Designing a minibinder against a Pedobacter DUF3108 protein

The target was a DUF3108 domain-containing protein from Pedobacter, possibly a single domain of it: MLSLMFSSAFAQQNPVAIKQGTQLDYKFFLYGQTVGIGMTVRSVTDSVLLDWNLRGMAFGSYLVSKEGFENGNKLNFIQPTPSAVLRLAPDETFAVISKAAFRLLKKDKKFVYNNTTYVLQDDKKLPPFKVGDHETDVLHVTGVEEHGELWILNDPDFPLICQMKNNPVGINFTIVAIR

The starting design was a helical minibinder of 71 residues: MKLTPEEAVKEMQEVFDEWAERGGTSKEFKKELFEEMSEIVDYLEKNFSDQEYVKLLLAMFAMADKVLFNN

The two are predicted to dock like this:
Amino acid sequence: MLSLMFSSAFAQQNPVAIKQGTQLDYKFFLYGQTVGIGMTVRSVTDSVLLDWNLRGMAFGSYLVSKEGFENGNKLNFIQPTPSAVLRLAPDETFAVISKAAFRLLKKDKKFVYNNTTYVLQDDKKLPPFKVGDHETDVLHVTGVEEHGELWILNDPDFPLICQMKNNPVGINFTIVAIR
Amino acid sequence: MKLTPEEAVKEMQEVFDEWAERGGTSKEFKKELFEEMSEIVDYLEKNFSDQEYVKLLLAMFAMADKVLFNN
Repeated sequence: MLSLMFSSAFAQQNPVAIKQGTQLDYKFFLYGQTVGIGMTVRSVTDSVLLDWNLRGMAFGSYLVSKEGFENGNKLNFIQPTPSAVLRLAPDETFAVISKAAFRLLKKDKKFVYNNTTYVLQDDKKLPPFKVGDHETDVLHVTGVEEHGELWILNDPDFPLICQMKNNPVGINFTIVAIR
Repeated sequence: MKLTPEEAVKEMQEVFDEWAERGGTSKEFKKELFEEMSEIVDYLEKNFSDQEYVKLLLAMFAMADKVLFNN
């Protein structure tokens, strides 16, 4: 029993580095539908600019402000029209949690987002999180009231939300590739 | 009779305006809305090119977003 836990704890993970030009392939589940959404990370310095596309036929962008990326405390799920840049409010993020929220997650094993407390879960008995065939180091959190779940890339410089389940607003997603 | 993309947007907007006037956050309200959205998606997918369909789908999602999350 204990030897299996130690084996799992020492499994090699490929570090995932999110940088300018990184492409994120998501499968979104919203309003009873399943849609593939691609996103290109165009900027990761002070702010985050995410260029999304649907089937390579409709395009737009989300701009996560510098303040939002550093200190945001809520996800914005509003669907923009094509060919627009949606500039998120200074307290909003998309596709990531803020770096401040991530630091609290690491320090306190919990953080608040969208007025919901998310608590780190012990996943030692679960299969490792995978993006395609690659094990990816993520932190799994569950909301204490509505039981929404997030899987957050363990990267303090870019805490990407790799998966969302049971989102109270009815929009869920999982990453299928990071290229 | 086949709708143009612009006519489809107008028809969808009228449908979602009615849902917005009814309002609701219940599980039943969401289920009914999602069932109608599924029918709309089926119609759009059958009657429009891929490029038109993608744009119409995104327009519908924006309308649904207003019904479910704000004005």

The site on the target combined strand residues (L30, Q33 to V35, W52, L54, M57 and A58) with loop residues (Y31, G32, R55, F77 to Q79, P82 and P168 to I171). All structures and outcomes here came from computer predictions, not from experiments. In each round, a script made replacements in the template, meaning the best binder so far. The first template was the starting design, which could not be placed reliably on the target.

Round 1. The replacements were M to E at position 37 in helix 2, with L to V at position 58 and F to P at position 69 in helix 3. None of the old residues had reliable contacts. Predicted binding was weaker, and the placement remained uncertain. Proline tends to disrupt helices, but its effect could not be separated from the others.

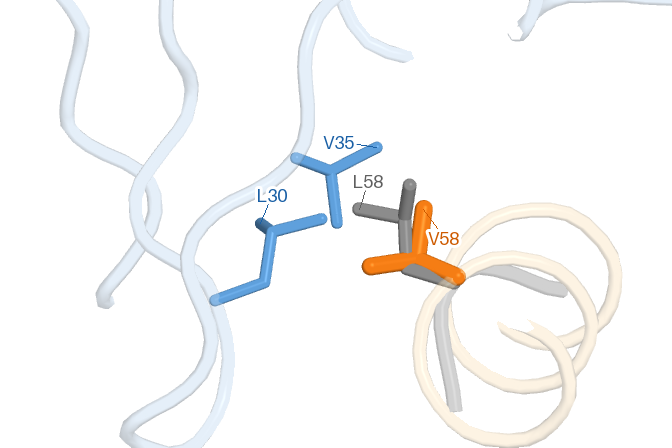
L to V at position 58 near target L30 and V35, with the designs superposed, the old side chain gray, the new one orange and target residues blue. Dashes in these pictures mark polar contacts in a single prediction; the description keeps to bonds found in a majority of the models.

Round 2. A to R at position 62 put a long, charged side chain on helix 3, where the alanine had no established partner. This was predicted to be neutral, so the template stayed. The arginine only grazed target Q79, P80, T81 and P82, a stretch with no acidic side chain to pair with.

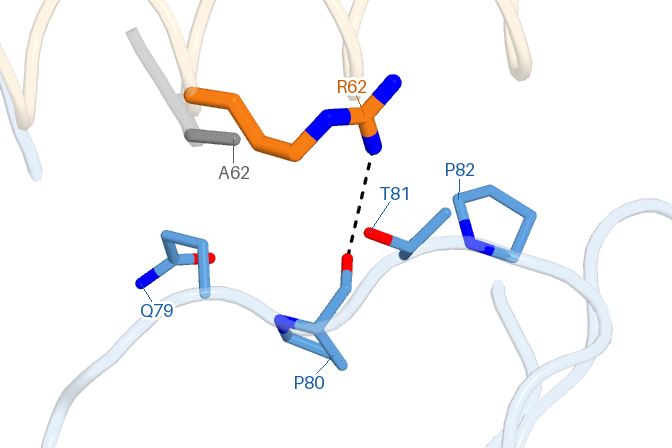
A to R at position 62, with target Q79 to P82.

Round 3. Next came E to V at position 45, D to L at position 50 and Y to M at position 53, all without known contacts. The calculation disfavored the set. Trading polar groups for hydrophobic ones produced no dependable binding mode, leaving no contacts to explain the decline.

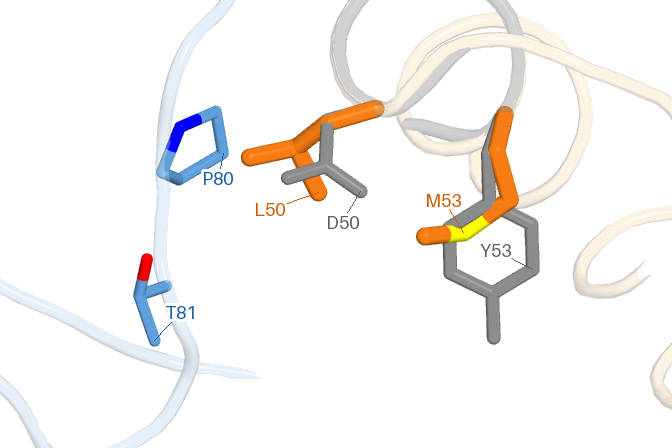
D to L at position 50 and Y to M at position 53, superposed near target P80 and T81.

Round 4. Three hydrophobic residues with no assigned partners were exchanged: F to M at position 34, L to M at position 57 and F to L at position 61. Together they were predicted to be deleterious. The variant had lost aromatic rings, but its position on the target was too uncertain to show whether that mattered.

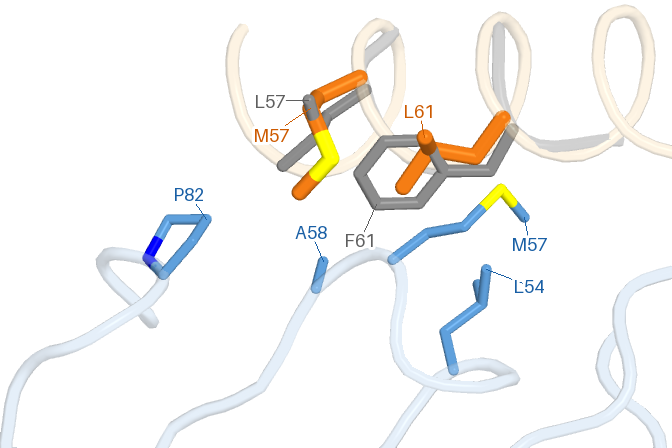
F to L at position 61 and L to M at position 57, superposed near target L54, M57, A58 and P82.

Round 5. Helix 3 received L to I at position 58, L to F at position 68 and F to I at position 69, again with no trustworthy contacts beforehand. Predicted binding weakened, and the starting design remained the template. Reshaping these hydrophobic side chains gave no convincing complex.

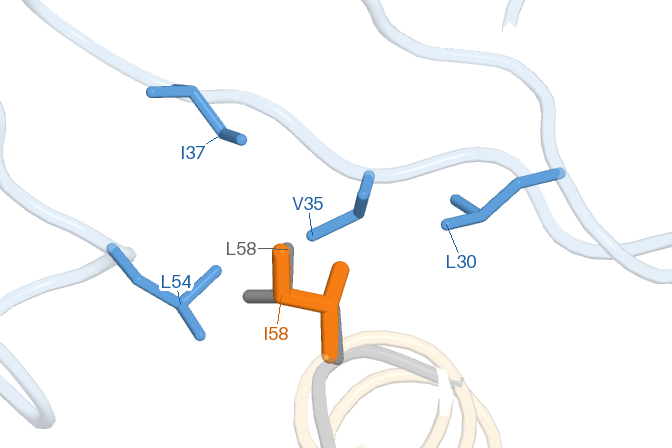
L to I at position 58, superposed near target L30, V35, I37 and L54.

Round 6. M to A at position 37 shortened a helix 2 side chain whose contacts were undefined. Predicted binding was much stronger, and this variant became the template. The binder now had a defined placement, with its A37 resting against target Y31. Alanine probably left room for that ring where methionine had crowded it.

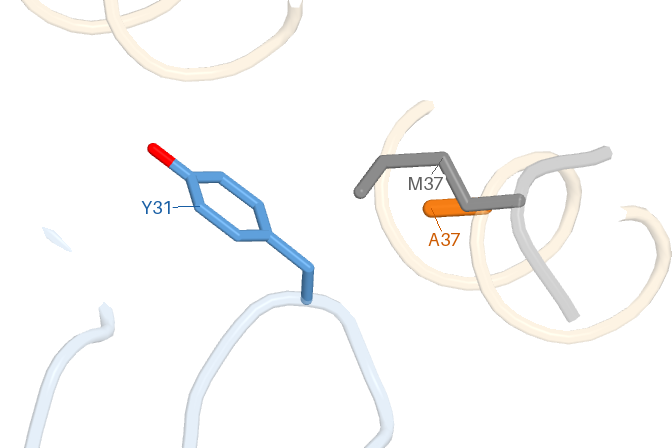
M to A at position 37, with target Y31.

Round 7. One helical turn along, the replacement was V to A at position 41, where valine had lain against target Q33. The calculation favored it, and it was carried forward. Alanine kept that contact, and binder D42 gained a hydrogen bond to Q33. The smaller side chain may have let helix 2 settle closer to the target.

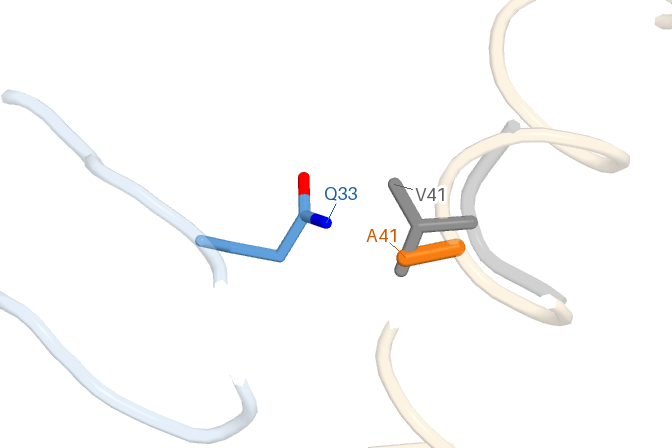
V to A at position 41, with target Q33.

Round 8. This round combined V to I at position 15, L to Y at position 57 and N to Y at position 71. Binder L57 had just brushed target V35, while V15 in helix 1 and the terminal N71 had no lasting target contacts. Predicted binding was essentially unchanged, and the template stayed. Binder Y57 hydrogen-bonded to target Q33 and packed against Q33 and V35, Y71 met target I78, and I15 remained outside the interface. Binder V54 lost its contact with target R55, perhaps offsetting these gains.

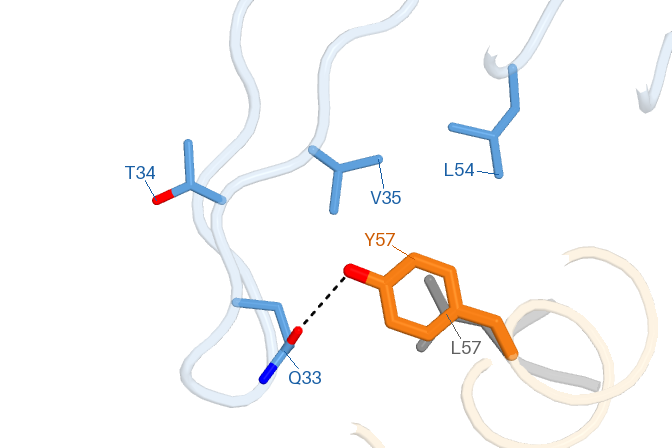
L to Y at position 57, with target Q33, T34, V35 and L54.

Round 9. L to Y at position 57 was then tried alone, replacing the same glancing contact with target V35. It was predicted to be deleterious and was not kept. The tyrosine again reached target Q33 and V35, but binder D42 lost its hydrogen bond to Q33, and binder V54 parted from target R55. The larger ring seemed to gain its contacts at its neighbors' expense.

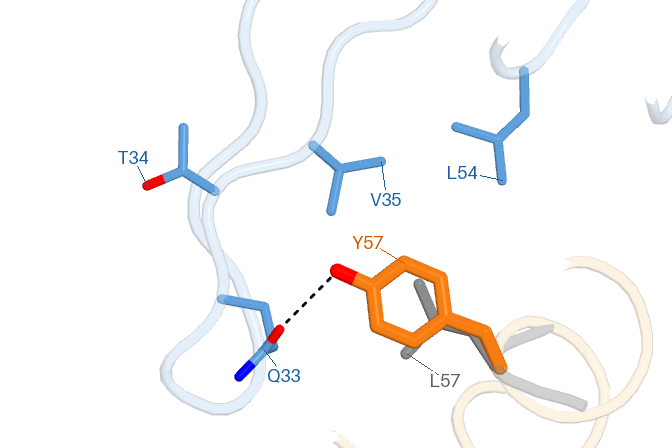
L to Y at position 57 as a single replacement, with target Q33, T34, V35 and L54.

Round 10. The replacement was S to N at position 38, where serine sat against target G32 and hydrogen-bonded to Q33. Predicted binding was far weaker. Asparagine made both contacts too, and binder F61 now touched Q33, but the bond from binder D42 to Q33 disappeared. The site was plausibly too tight for the larger amide, although the contacts hardly explained so large a drop.

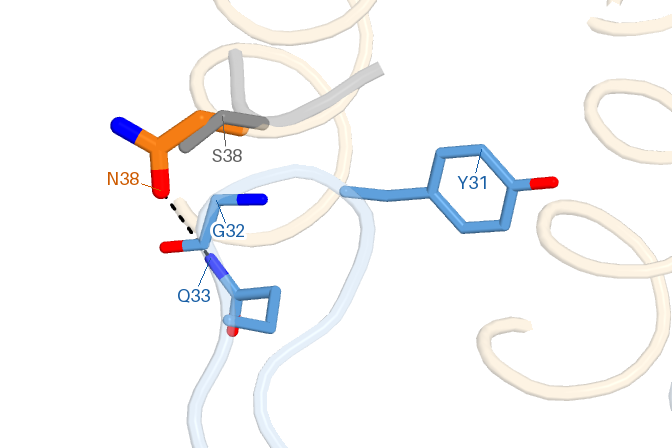
S to N at position 38, with target Y31, G32 and Q33.

Round 11. Y to F at position 53 was combined with L to Y at position 57 and N to Y at position 71. Binder Y53 had leaned on target R55, L57 had skimmed target V35, and N71 had no steady partner. The set was predicted to be beneficial, and all three entered the template. Binder F53 stayed on target R55, Y57 bonded to Q33 and packed against Q33 and V35, and Y71 touched I78. This time the neighboring contacts survived. Removing the hydroxyl at position 53 may have helped accommodate Y57, but no variant tested that replacement alone.

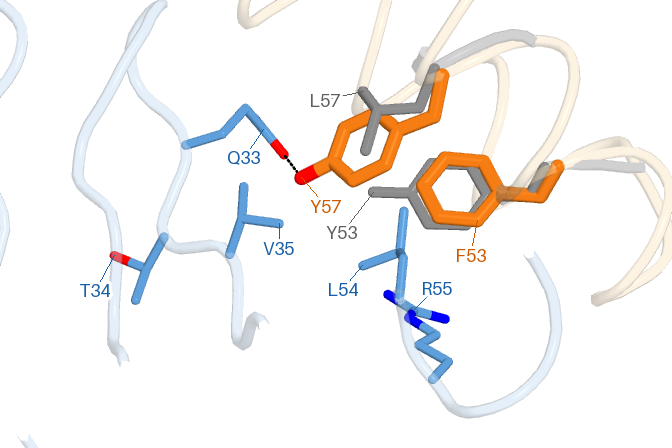
L to Y at position 57 and Y to F at position 53, with target Q33, V35, L54 and R55.

Round 12. F to S at position 69 replaced a ring that lay against target F77, V169 and I171. The calculation strongly disfavored it, and the binder could no longer be placed reliably. A small, polar serine presumably could not cover this hydrophobic patch, suggesting that the phenylalanine anchored the end of helix 3.

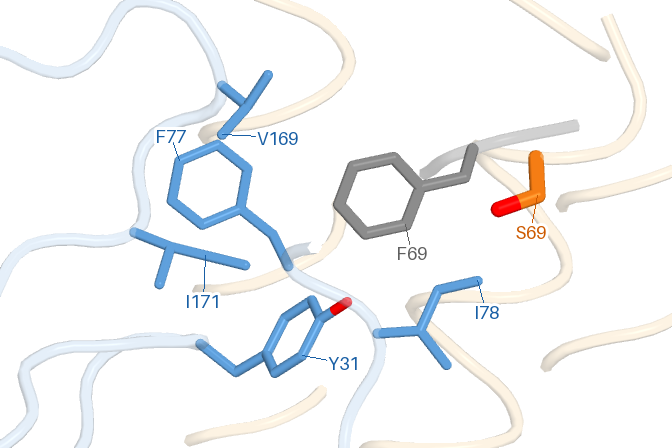
F to S at position 69, superposed near target F77, V169 and I171.

Round 13. The replacements were D to E at position 50, F to M at position 53 and L to Y at position 58. The old residues had touched target M57, target R55, and a pocket of target W52, L54 and P82, respectively. Predicted binding fell sharply. Binder E50 had no steady contact, M53 stayed on R55, and Y58 spread across target W52, F59 and P80 to P82, hydrogen-bonding to the backbone of P80 and T81. Binder F61 gained target L54, but helix 2 lost its contacts from F34 to target L30, S38 to the G32 backbone and D42 to Q33. The bulky tyrosine may have shifted the binder, though its effect was not isolated.

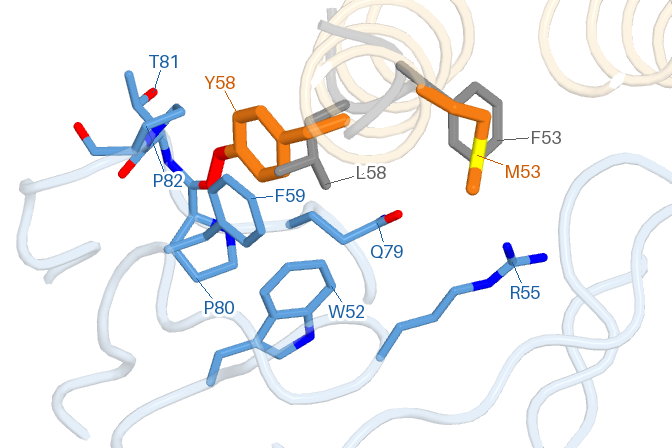
L to Y at position 58 and F to M at position 53, with target W52, R55, F59 and P80 to P82.

Round 14. F to V at position 53 exchanged the ring lying on target R55 for a short, branched side chain. This was predicted to be highly deleterious. Valine scarcely reached R55, and other contacts went too: the bond from binder D42 to target Q33, and the packing of binder V54 on target A58 and binder Y57 on Q33. An aromatic face suits arginine, and that pairing probably steadied this end of the interface.

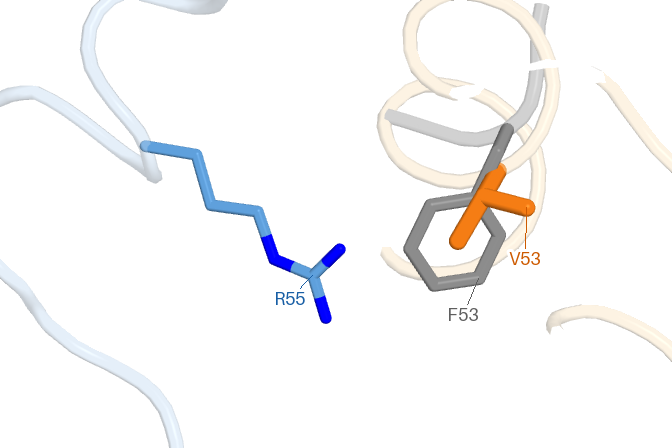
F to V at position 53, with target R55.

Round 15. The replacement was D to T at position 65. The aspartate had hydrogen-bonded to target Y31 through both side chain and backbone, and had packed against target Q79 while bonding to its backbone. Predicted binding was much weaker, with no dependable placement. Threonine likely lacked the reach and the paired acceptor oxygens needed to bridge these loops.

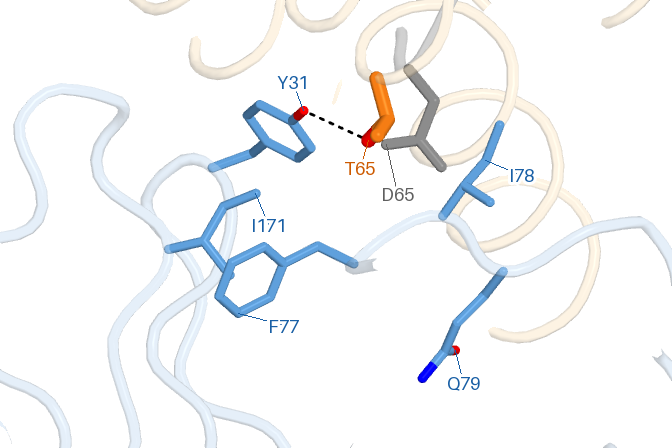
D to T at position 65, with target Y31, I78 and Q79.

Round 16. A to N at position 37, D to N at position 65 and L to F at position 68 came together. All three old residues had contacted target Y31, and D65 had also held target Q79. The combination was strongly disfavored by the calculation, and the binding mode became uncertain. Crowding around Y31 or altered hydrogen bonding at position 65 could each have been responsible.

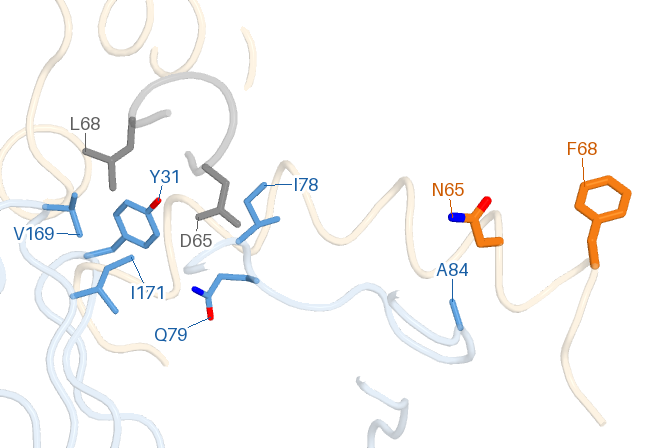
D to N at position 65 and L to F at position 68, superposed near target Y31, Q79 and I171.

Round 17. This variant carried F to E at position 34, D to A at position 50 and F to Y at position 53. Binder F34 had rested on target L30, Y31 and G170, D50 on target M57, and F53 on target R55. Predicted binding dropped steeply, and no reliable complex emerged. A charge in the largely nonpolar seat of F34 was a plausible cause, though the other replacements could have contributed.

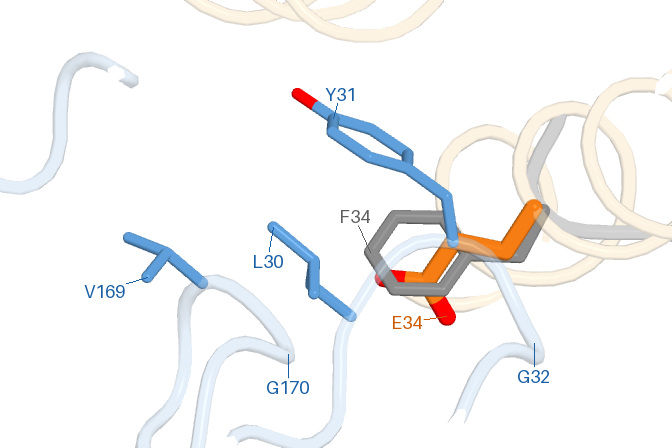
F to E at position 34, superposed near target L30, Y31 and G170.

Round 18. The replacements were F to T at position 34, D to L at position 50 and Y to S at position 57. These residues had contacted target L30, Y31 and G170, target M57, and target Q33 and V35, respectively. The set was predicted to be severely deleterious, and the placement was again unresolved. Shrinking both aromatic residues probably removed too much packing, but no single replacement could be blamed.

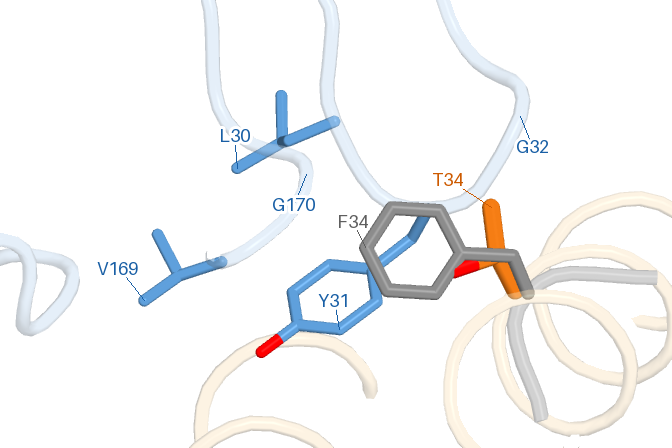
F to T at position 34, superposed near target L30, Y31 and G170.

The best design was the template from round 11, which carried A37, A41, F53, Y57 and Y71. Its predicted binding was far stronger than that of the starting design, and its interface was modelled with confidence.

The final sequence was: MKLTPEEAVKEMQEVFDEWAERGGTSKEFKKELFEEASEIADYLEKNFSDQEFVKLYLAMFAMADKVLFNY

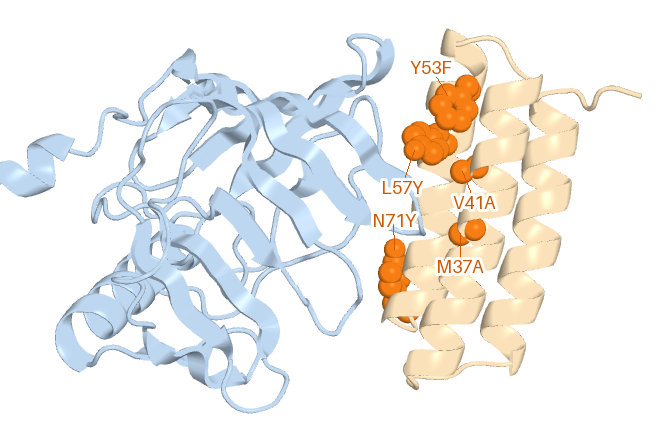
The final complex, with the target pale blue, the binder pale orange and the side chains that differ from the start as orange spheres.

What did this target want from a binder? On helix 2, the predictions favored small side chains facing target Y31 to Q33: alanine at positions 37 and 41 and serine at position 38, with D42 hydrogen-bonding to Q33. In the final model, binder F34 covered target L30, Y31 and G170, binder K30 bonded to the backbone of target P168, and binder E45 formed a salt bridge with target R55.

On helix 3, the predictions favored an aromatic ring at position 53 against target R55, aspartate at position 65 bridging target Y31 and Q79, and phenylalanine at position 69 on target F77, V169 and I171. Hydrophobic binder residues V54, L58, F61, A64 and L68 filled out the face. Tyrosine at position 57 was favored only together with F53 and Y71.

The predictions argued against larger side chains at positions 37, 38 and 41, against shrinking the rings at positions 53 and 69, and against threonine at position 65. Replacing F34 or L58 was also disfavored, though only ever in combinations. New contacts that came at the cost of existing ones, especially the bond from binder D42 to target Q33, were not rewarded by the calculation.